# Recognition of an arthropod plectin/eS10 domain by a helical minibinder

The target is a plectin/eS10 N-terminal domain-containing protein from Arthropoda, possibly a single domain of it. The binder has 77 residues. All structures and binding outcomes described here are computed rather than measured.

Target sequence: MFIPKQLRTTIYGHLFREGVLVAQKNFHPKAMHPDLTKIPNLVVYKTMQSLVSKGYLKEQFNWRHHYWTLTDEGIEYLSAVLNLPANVVPTTVIQKPRPGASIRGSTRP

Starting design: NRAIRQVLRILKIHLRYPDDPYNRRLFRRLIRRVERIKESGGSIREVIRVLERAEPYFKGEGKSMIKFLIQILRESQ

Predicted starting complex, target first:
């Protein structure tokens, strides 16, 4: 299935930020993903299938939903594909507490 | 803990989906309990216990989702 790069990047960005993705097993063409509201569930599913086959996601499902969680390899892959700095991590990864951490005058250009 | 944050994210996403109102109420209560454990520095085992005790009260697809969350936590140990 061909998926336009714009849609794939949108799905990848969402998945990376969340660290997980849930989609309904409702593949009607007008059935959109509730968090990716312009993207049909089938497109989300096919994109996730590609990542599962490469070992970047773990997949589980029941009779109504698919569930995906990022693996460590998947985090590294998506970070590279999305050209993200190494310190940007999914919300599912524990971030070190910012208060009391060394804040060394990093600037935002 | 990453596994606990994954579980919480999945639970919160499920609240946004159309679902049985009975299960939705149980999801809210479960989220509060898991959040309290996470913020108090509780262990993966404590979260597993909470999910196991809650599982019988879920119906249909909610029950199978709870089993999946337990599996995520067990695999993270």
């Amino acid at each position: 299935m061909f998926i336009p790069k714009q849609l794939r990047t949108t799905i990848y960005g969402h998945l990376f930020r969340e660290g997980v993705l849930v989609a309904q097993k409702n593949f009607h063409p007008k059935a959109m993903h509730p968090d990716l509201t312009k993207i049909p569930n089938l497109v989300v599913y096919k994109t996730m299938q590609s990542l599962v086959s490469k070992g970047y996601l773990k997949e589980q499902f029941n009779w109504r939903h698919h569930y995906w969680t990022l693996t460590d390899e998947g985090i590294e892959y998506l970070s590279a594909v999305l050209n993200l700095p190494a310190n940007v991590v999914p919300t599912t990864v524990i971030q070190k507490p910012r208060p009391g951490a060394s804040i060394r005058g990093s600037t935002r250009p | 803990n990453r596994a606990i944050r994954q579980v919480l994210r999945i639970l919160k996403i499920h609240l946004r989906y159309p679902d049985d109102p009975y299960n939705r109420r149980l999801f809210r209560r479960l989220i509060r309990r898991v959040e309290r454990i996470k913020e108090s520095g509780g262990s993966i085992r404590e979260v597993i216990r909470v999910l196991e005790r809650a599982e019988p009260y879920f119906k249909g697809e909610g029950k199978s989702m709870i089993k999946f969350l337990i599996q995520i936590l067990r695999e993270s140990q």

The starting design rests on the target through helices 1 and 4. Helix 1 lays Ile10 and Ile13 on a strand surface formed by target Val20, Val22 and Tyr67, while its arginines pair with target Glu18, Asp35 and Asp72. Helix 4 follows the target from Lys58 to Tyr67. Each mutant is compared with the parent sequence, the best design up to that point.

## 1. R2S + S64N + F68L

With R2S + S64N + F68L, the modelled interface deteriorates. In the parent sequence, Arg2 forms a salt bridge with target Asp72, while on helix 4 Ser64 hydrogen-bonds to target Asn62 and Phe68 lies against target Gln60 and Tyr67. The mutant cannot be placed reliably, so lost aromatic packing is only a possible cause. The edits are dropped.

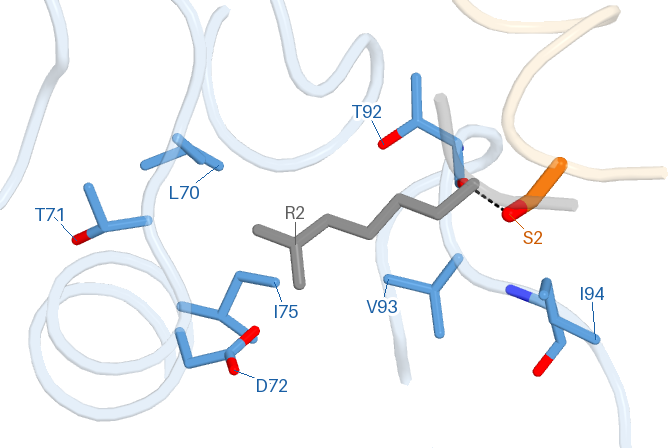
Binder edit R2S near target Leu70, Asp72 and Thr92, with the old side chain gray, the new one orange and target residues blue. The close-ups each come from a single predicted structure, whose polar contacts are dashed; the text counts only contacts that most of the models share.

## 2. Q6S + P18H + E61S

Q6S + P18H + E61S comes out behind in the prediction and is discarded. Binder Gln6 had rested on target Val20, Thr69 and Thr92, loop residue Pro18 had grazed target Gln24, and Glu61 had paired with target Arg64. Serines may be too short to span these gaps, though no dependable arrangement emerges to check this.

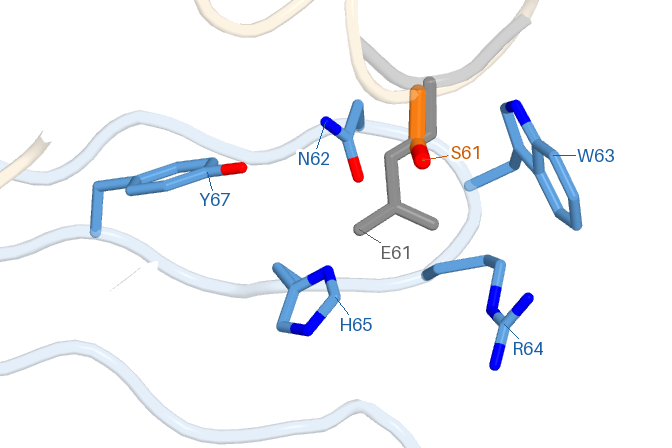
E61S, overlaid on the parent pose, beside target Asn62, Trp63 and Arg64.

## 3. R2F + Y17F

The helix 1 pair R2F + Y17F falls behind in the prediction. It removes the charge that binder Arg2 offers target Asp72 and the hydroxyl of Tyr17, a residue hydrogen-bonded to the backbone of target Val22. The new contacts are uncertain, and neither edit can be blamed alone. The parent sequence stands.

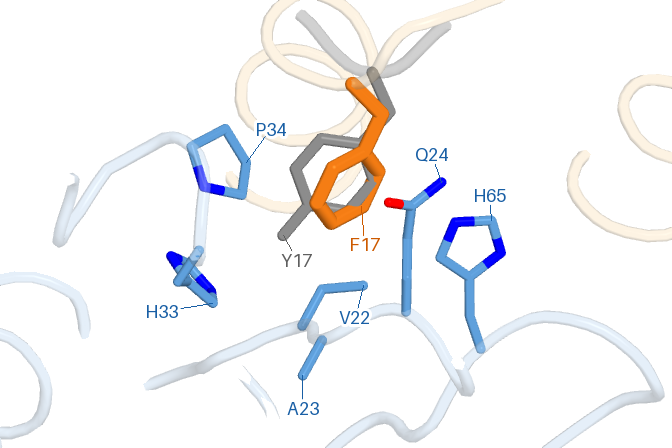
Y17F among target Val22, Gln24, Pro34 and His65.

## 4. Y17V + E61Y

Y17V + E61Y makes the modelled interface deteriorate and is set aside. Binder Tyr17 had covered target Val22, Gln24, Pro34 and His65, and Glu61 had fitted against the target turn around Trp63. Valine plausibly covers too little and tyrosine crowds the turn, but the mutant's position is unresolved.

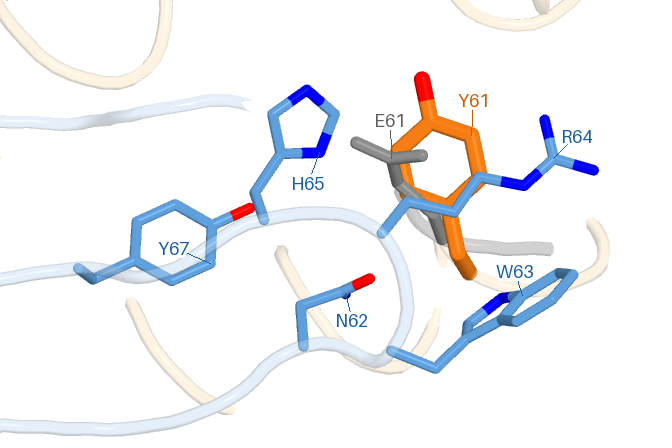
E61Y beside target Asn62, Trp63, Arg64 and His65.

## 5. R9K + I10P + E75K

The prediction puts R9K + I10P + E75K behind, with no trustworthy placement. Binder Arg9 and Glu75 had paired with target Glu18 and Lys58, respectively, and Ile10 had sat on the central hydrophobic patch. Proline probably distorts helix 1, and Lys75 would face a like charge. None of the edits is kept.

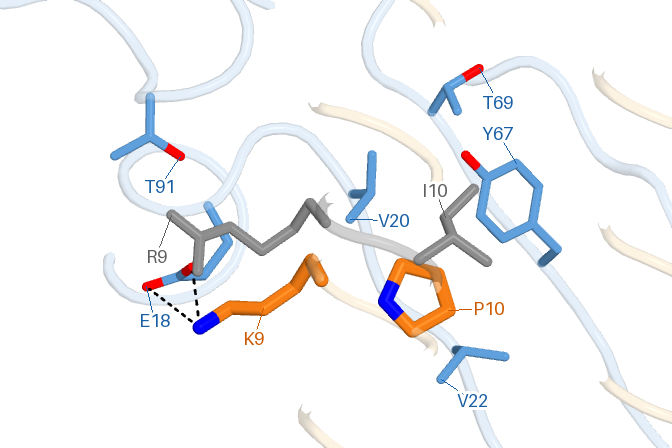
R9K and I10P near target Glu18, Val20, Val22 and Tyr67.

## 6. R5Y + R16L + S64E

Under R5Y + R16L + S64E, the modelled interface deteriorates, leaving the parent sequence unchanged. Binder Arg5 had hydrogen-bonded to the backbone of target Thr91, Arg16 had paired with target Asp35, and Ser64 had bonded to target Asn62. Depriving Asp35 of a positive partner may matter, although the new geometry is unclear.

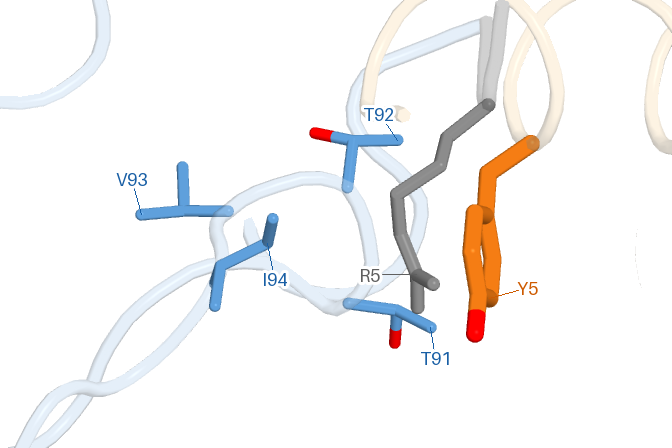
R5Y alongside target Thr91, Thr92 and Ile94.

## 7. H14A + F58L

With H14A + F58L, the modelled interface improves, and the mutant becomes the parent sequence. Binder His14, on helix 1, had touched target His65 and hydrogen-bonded to Tyr67; alanine only brushes target Trp63 and Tyr67. Loop position 58 makes no persistent contact before or after.

Elsewhere, binder Gln6 gains a hydrogen bond to the backbone of target Leu70, Pro18 meets target Trp63, and Ile10 trades target Val22 for Thr69. A smaller residue at 14 may let the helix settle differently, but the edits are not tested separately.

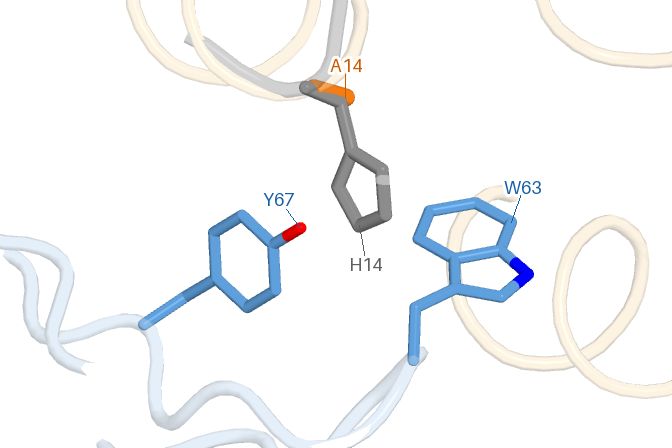
H14A near target Trp63 and Tyr67, with the old binder overlaid on the new pose.

## 8. R9Y + G62K

R9Y + G62K comes out far behind in the prediction and is dropped. Tyrosine cannot reproduce the salt bridge from binder Arg9 to target Glu18, and lysine adds bulk to helix 4 where Gly62 had skimmed target Asn62 and Trp63. Either could explain why no convincing complex is found.

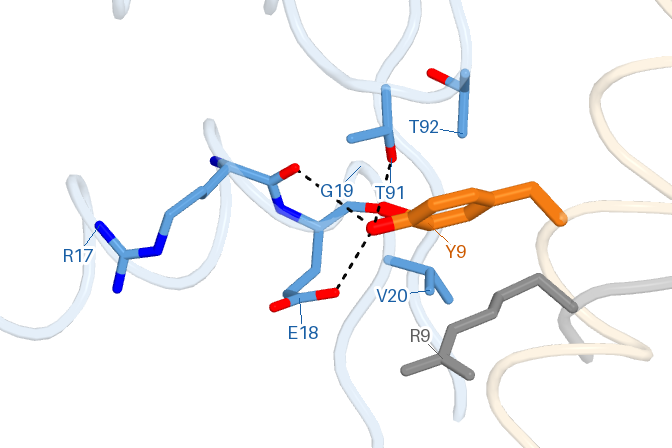
R9Y near target Glu18, Val20 and Thr91.

## 9. R16D + E61M

After R16D + E61M, the modelled interface deteriorates sharply, and neither edit is retained. Aspartate puts a negative charge where binder Arg16 had paired with target Asp35. Methionine lacks the polar end of Glu61, which had hydrogen-bonded to the backbone of target Trp63. Both are plausible costs, though the mutant has no reliable pose.

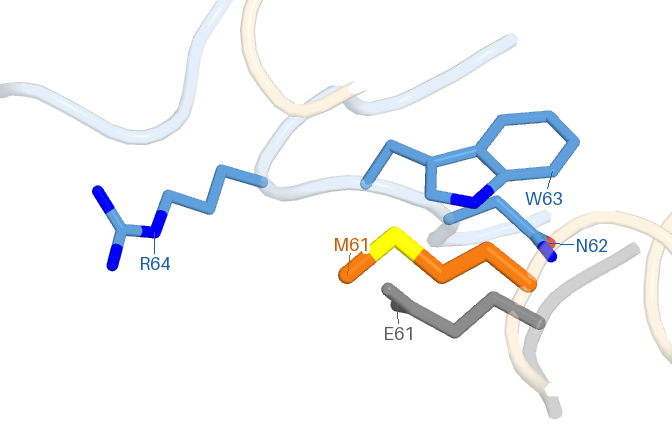
E61M, superimposed on the parent pose, with target Asn62, Trp63 and Arg64.

## 10. I13R + Y17F

I13R + Y17F comes out far ahead in the prediction, and both edits are carried forward. On helix 1, Arg13 preserves isoleucine's contact with target Val22 and takes over the salt bridge to target Asp35 from binder Arg16. Arginine suits such a boundary, since its hydrocarbon stem can pack while its tip reaches an acid.

Binder Phe17 keeps target Val22 and His65, leaves Pro34, and joins the aromatic Trp63 and Tyr67. Binder Arg9 also gains a hydrogen bond to target Thr91. Because Y17F was part of unsuccessful mutant 3, any benefit from it may depend on the accompanying residues.

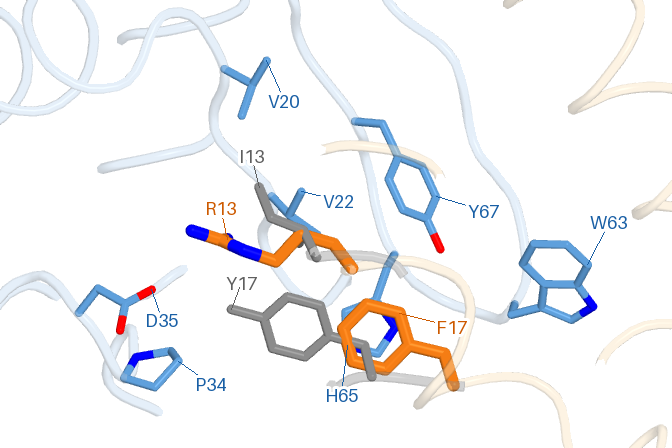
I13R and Y17F with target Val22, Asp35, Trp63 and Tyr67.

## 11. N1H + F27M

The prediction places N1H + F27M far behind, so the parent sequence stays. Binder Asn1 had only grazed target Thr92, whereas Phe27 had reached from helix 2 to target Trp63. Losing that aromatic pairing seems the likelier cause, but the mutant's contacts cannot be established.

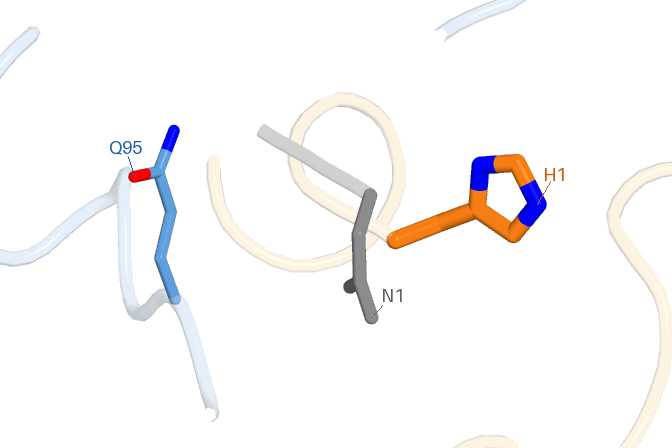
N1H near target Gln95.

## 12. R2M + R9E + E61R

With R2M + R9E + E61R, the modelled interface deteriorates greatly, and the mutant is discarded. Binder Arg2 had paired with target Asp72, Arg9 had held target Glu18 by both side chain and backbone, and Glu61 had bonded to the backbone of target Trp63. No clear pose results. Glu9 could repel Glu18, and the Arg61 side chain cannot serve as a hydrogen-bond acceptor.

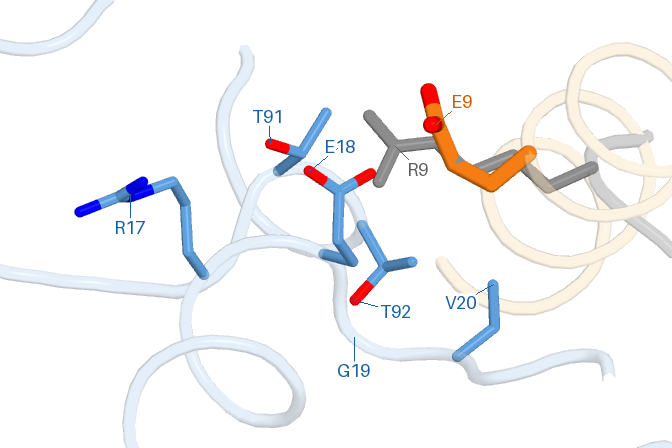
R9E beside target Arg17, Glu18 and Thr91.

## 13. R2V + R9L + E61R

R2V + R9L + E61R also finishes far behind in the prediction and is not kept. The same links to target Asp72, Glu18 and Trp63 are at stake, and the placement is again uncertain. Since binder Leu9 is neutral, repulsion at that position cannot explain both results; lost arginine contacts or the shared E61R could.

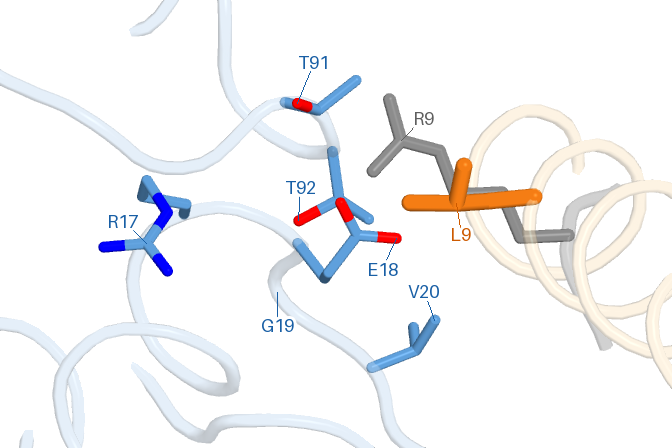
R9L beside target Glu18, Val20 and Thr92.

## 14. A14M + S64H

A14M + S64H causes the modelled interface to deteriorate severely and is rejected. Binder Ala14 had nestled against target Trp63 and Tyr67, with Ser64 lightly touching target Gln60 and Asn62. Larger side chains may not fit, which agrees with earlier edits at both positions, although no secure model shows a clash.

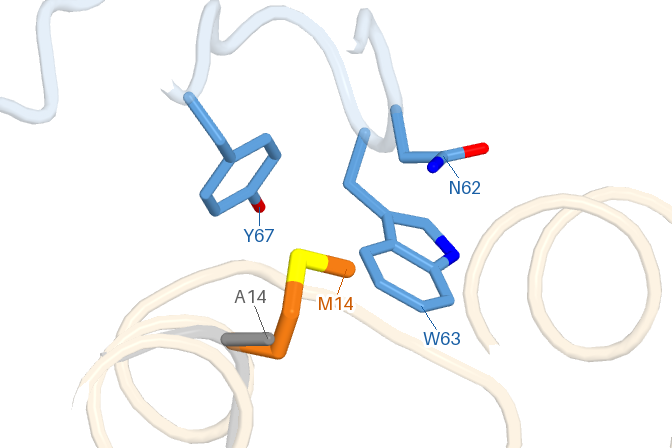
A14M, overlaid on the parent pose, near target Asn62, Trp63 and Tyr67.

## 15. N1S + E75D

N1S + E75D comes out ahead in the prediction and becomes the parent sequence. Binder Ser1, like asparagine, scarcely reaches target Thr92. At the end of helix 4, Asp75 retains the salt bridge to target Lys58 and now also packs against it. The shorter acid may pair more snugly, though so small a change explains the result only partly.

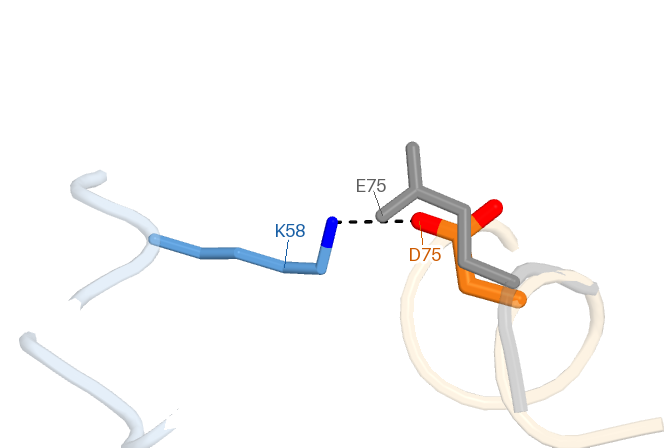
E75D with target Lys58.

## 16. R5M + I10L

With R5M + I10L, the modelled interface improves, and both helix 1 edits are kept. Met5 lies on target Thr92 as arginine did, while Leu10 retains target Val20 and Tyr67 but releases Thr69. Binder Gln6 now hydrogen-bonds to Thr69, although it and Arg9 lose some packing. Leucine's different branching may free that threonine for a polar partner.

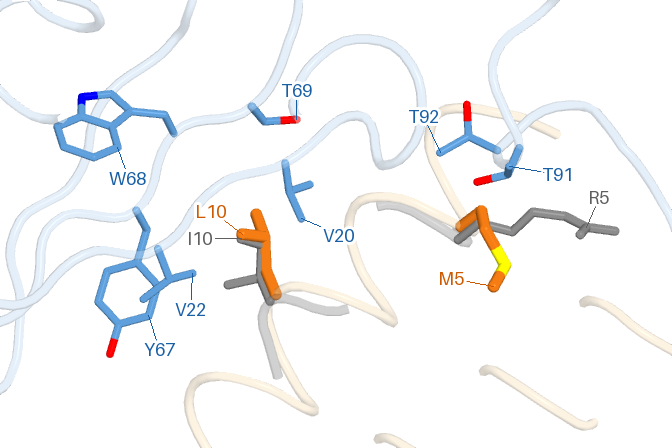
R5M and I10L with target Val20, Tyr67, Thr69 and Thr92.

## 17. R2A + P18M + Q71S

The prediction puts R2A + P18M + Q71S ahead, and the edits are adopted. Binder Ala2 gives up the salt bridge to target Asp72 and the hydrogen bond to the Leu70 backbone, so these appear dispensable here. Met18 replaces proline against target Trp63, and Ser71 brushes target Lys58 where glutamine had no lasting contact.

Meanwhile, binder Ala14 packs against target Trp63, and Ser64 gains hydrogen bonds to target Gln60 and Asn62. Better seating on this side may outweigh the losses, but no single edit can be credited.

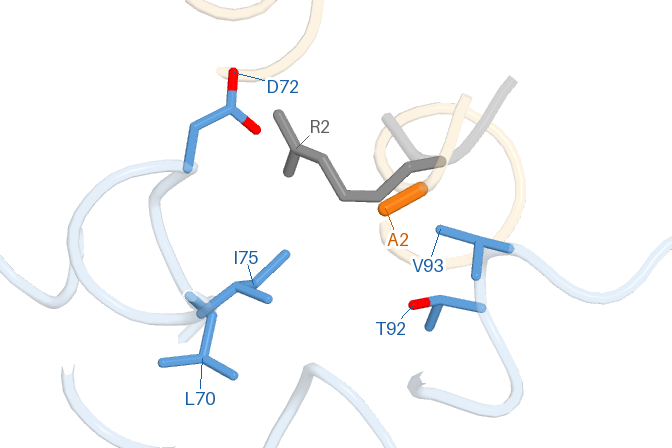
R2A near target Asp72, Ile75, Thr92 and Val93.

## The final design and what the target favors

Mutant 17 is the best design overall, far ahead of the start in the prediction and with a confidently modelled interface. It carries N1S + R2A + R5M + I10L + I13R + H14A + Y17F + P18M + F58L + Q71S + E75D.

Final design: SAAIMQVLRLLKRALRFMDDPYNRRLFRRLIRRVERIKESGGSIREVIRVLERAEPYLKGEGKSMIKFLISILRDSQ

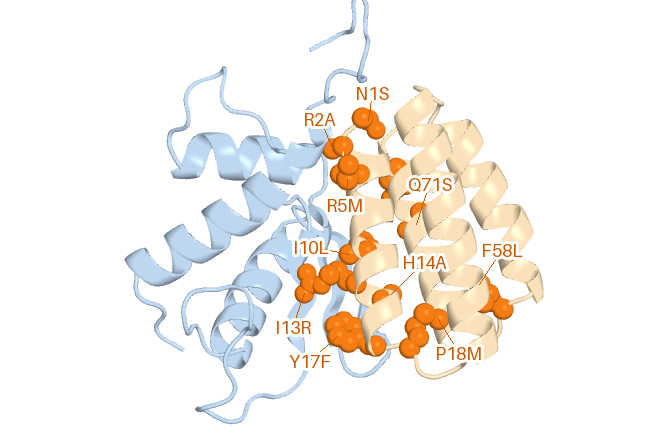
The final complex, with the target pale blue, the binder pale orange and side chains that differ from the start as orange spheres.

Because every mutant combines edits, preferences at single positions remain inferences. The predictions favor a nonpolar centre, with binder Leu10 and Phe17 covering target Val20, Val22 and Tyr67. A small Ala14, together with Met18, Phe27 and Met65, surrounds target Trp63, while binder Phe68 lies along the target strand from Lys58 to Gln60.

Around this centre, they favor matched polar groups: binder arginines at 9 and 13 for target Glu18 and Asp35, an acid at 75 for target Lys58, and glutamate at 61 for target Trp63. Binder Gln6 and a compact Ser64 supply further hydrogen bonds, whereas positions 2 and 5 can do without arginine.

The predictions disfavor mutants that replace binder Arg9, Phe27 or Glu61, enlarge positions 14 or 64, put proline within helix 1, or set like charges against target Glu18, Asp35 or Lys58.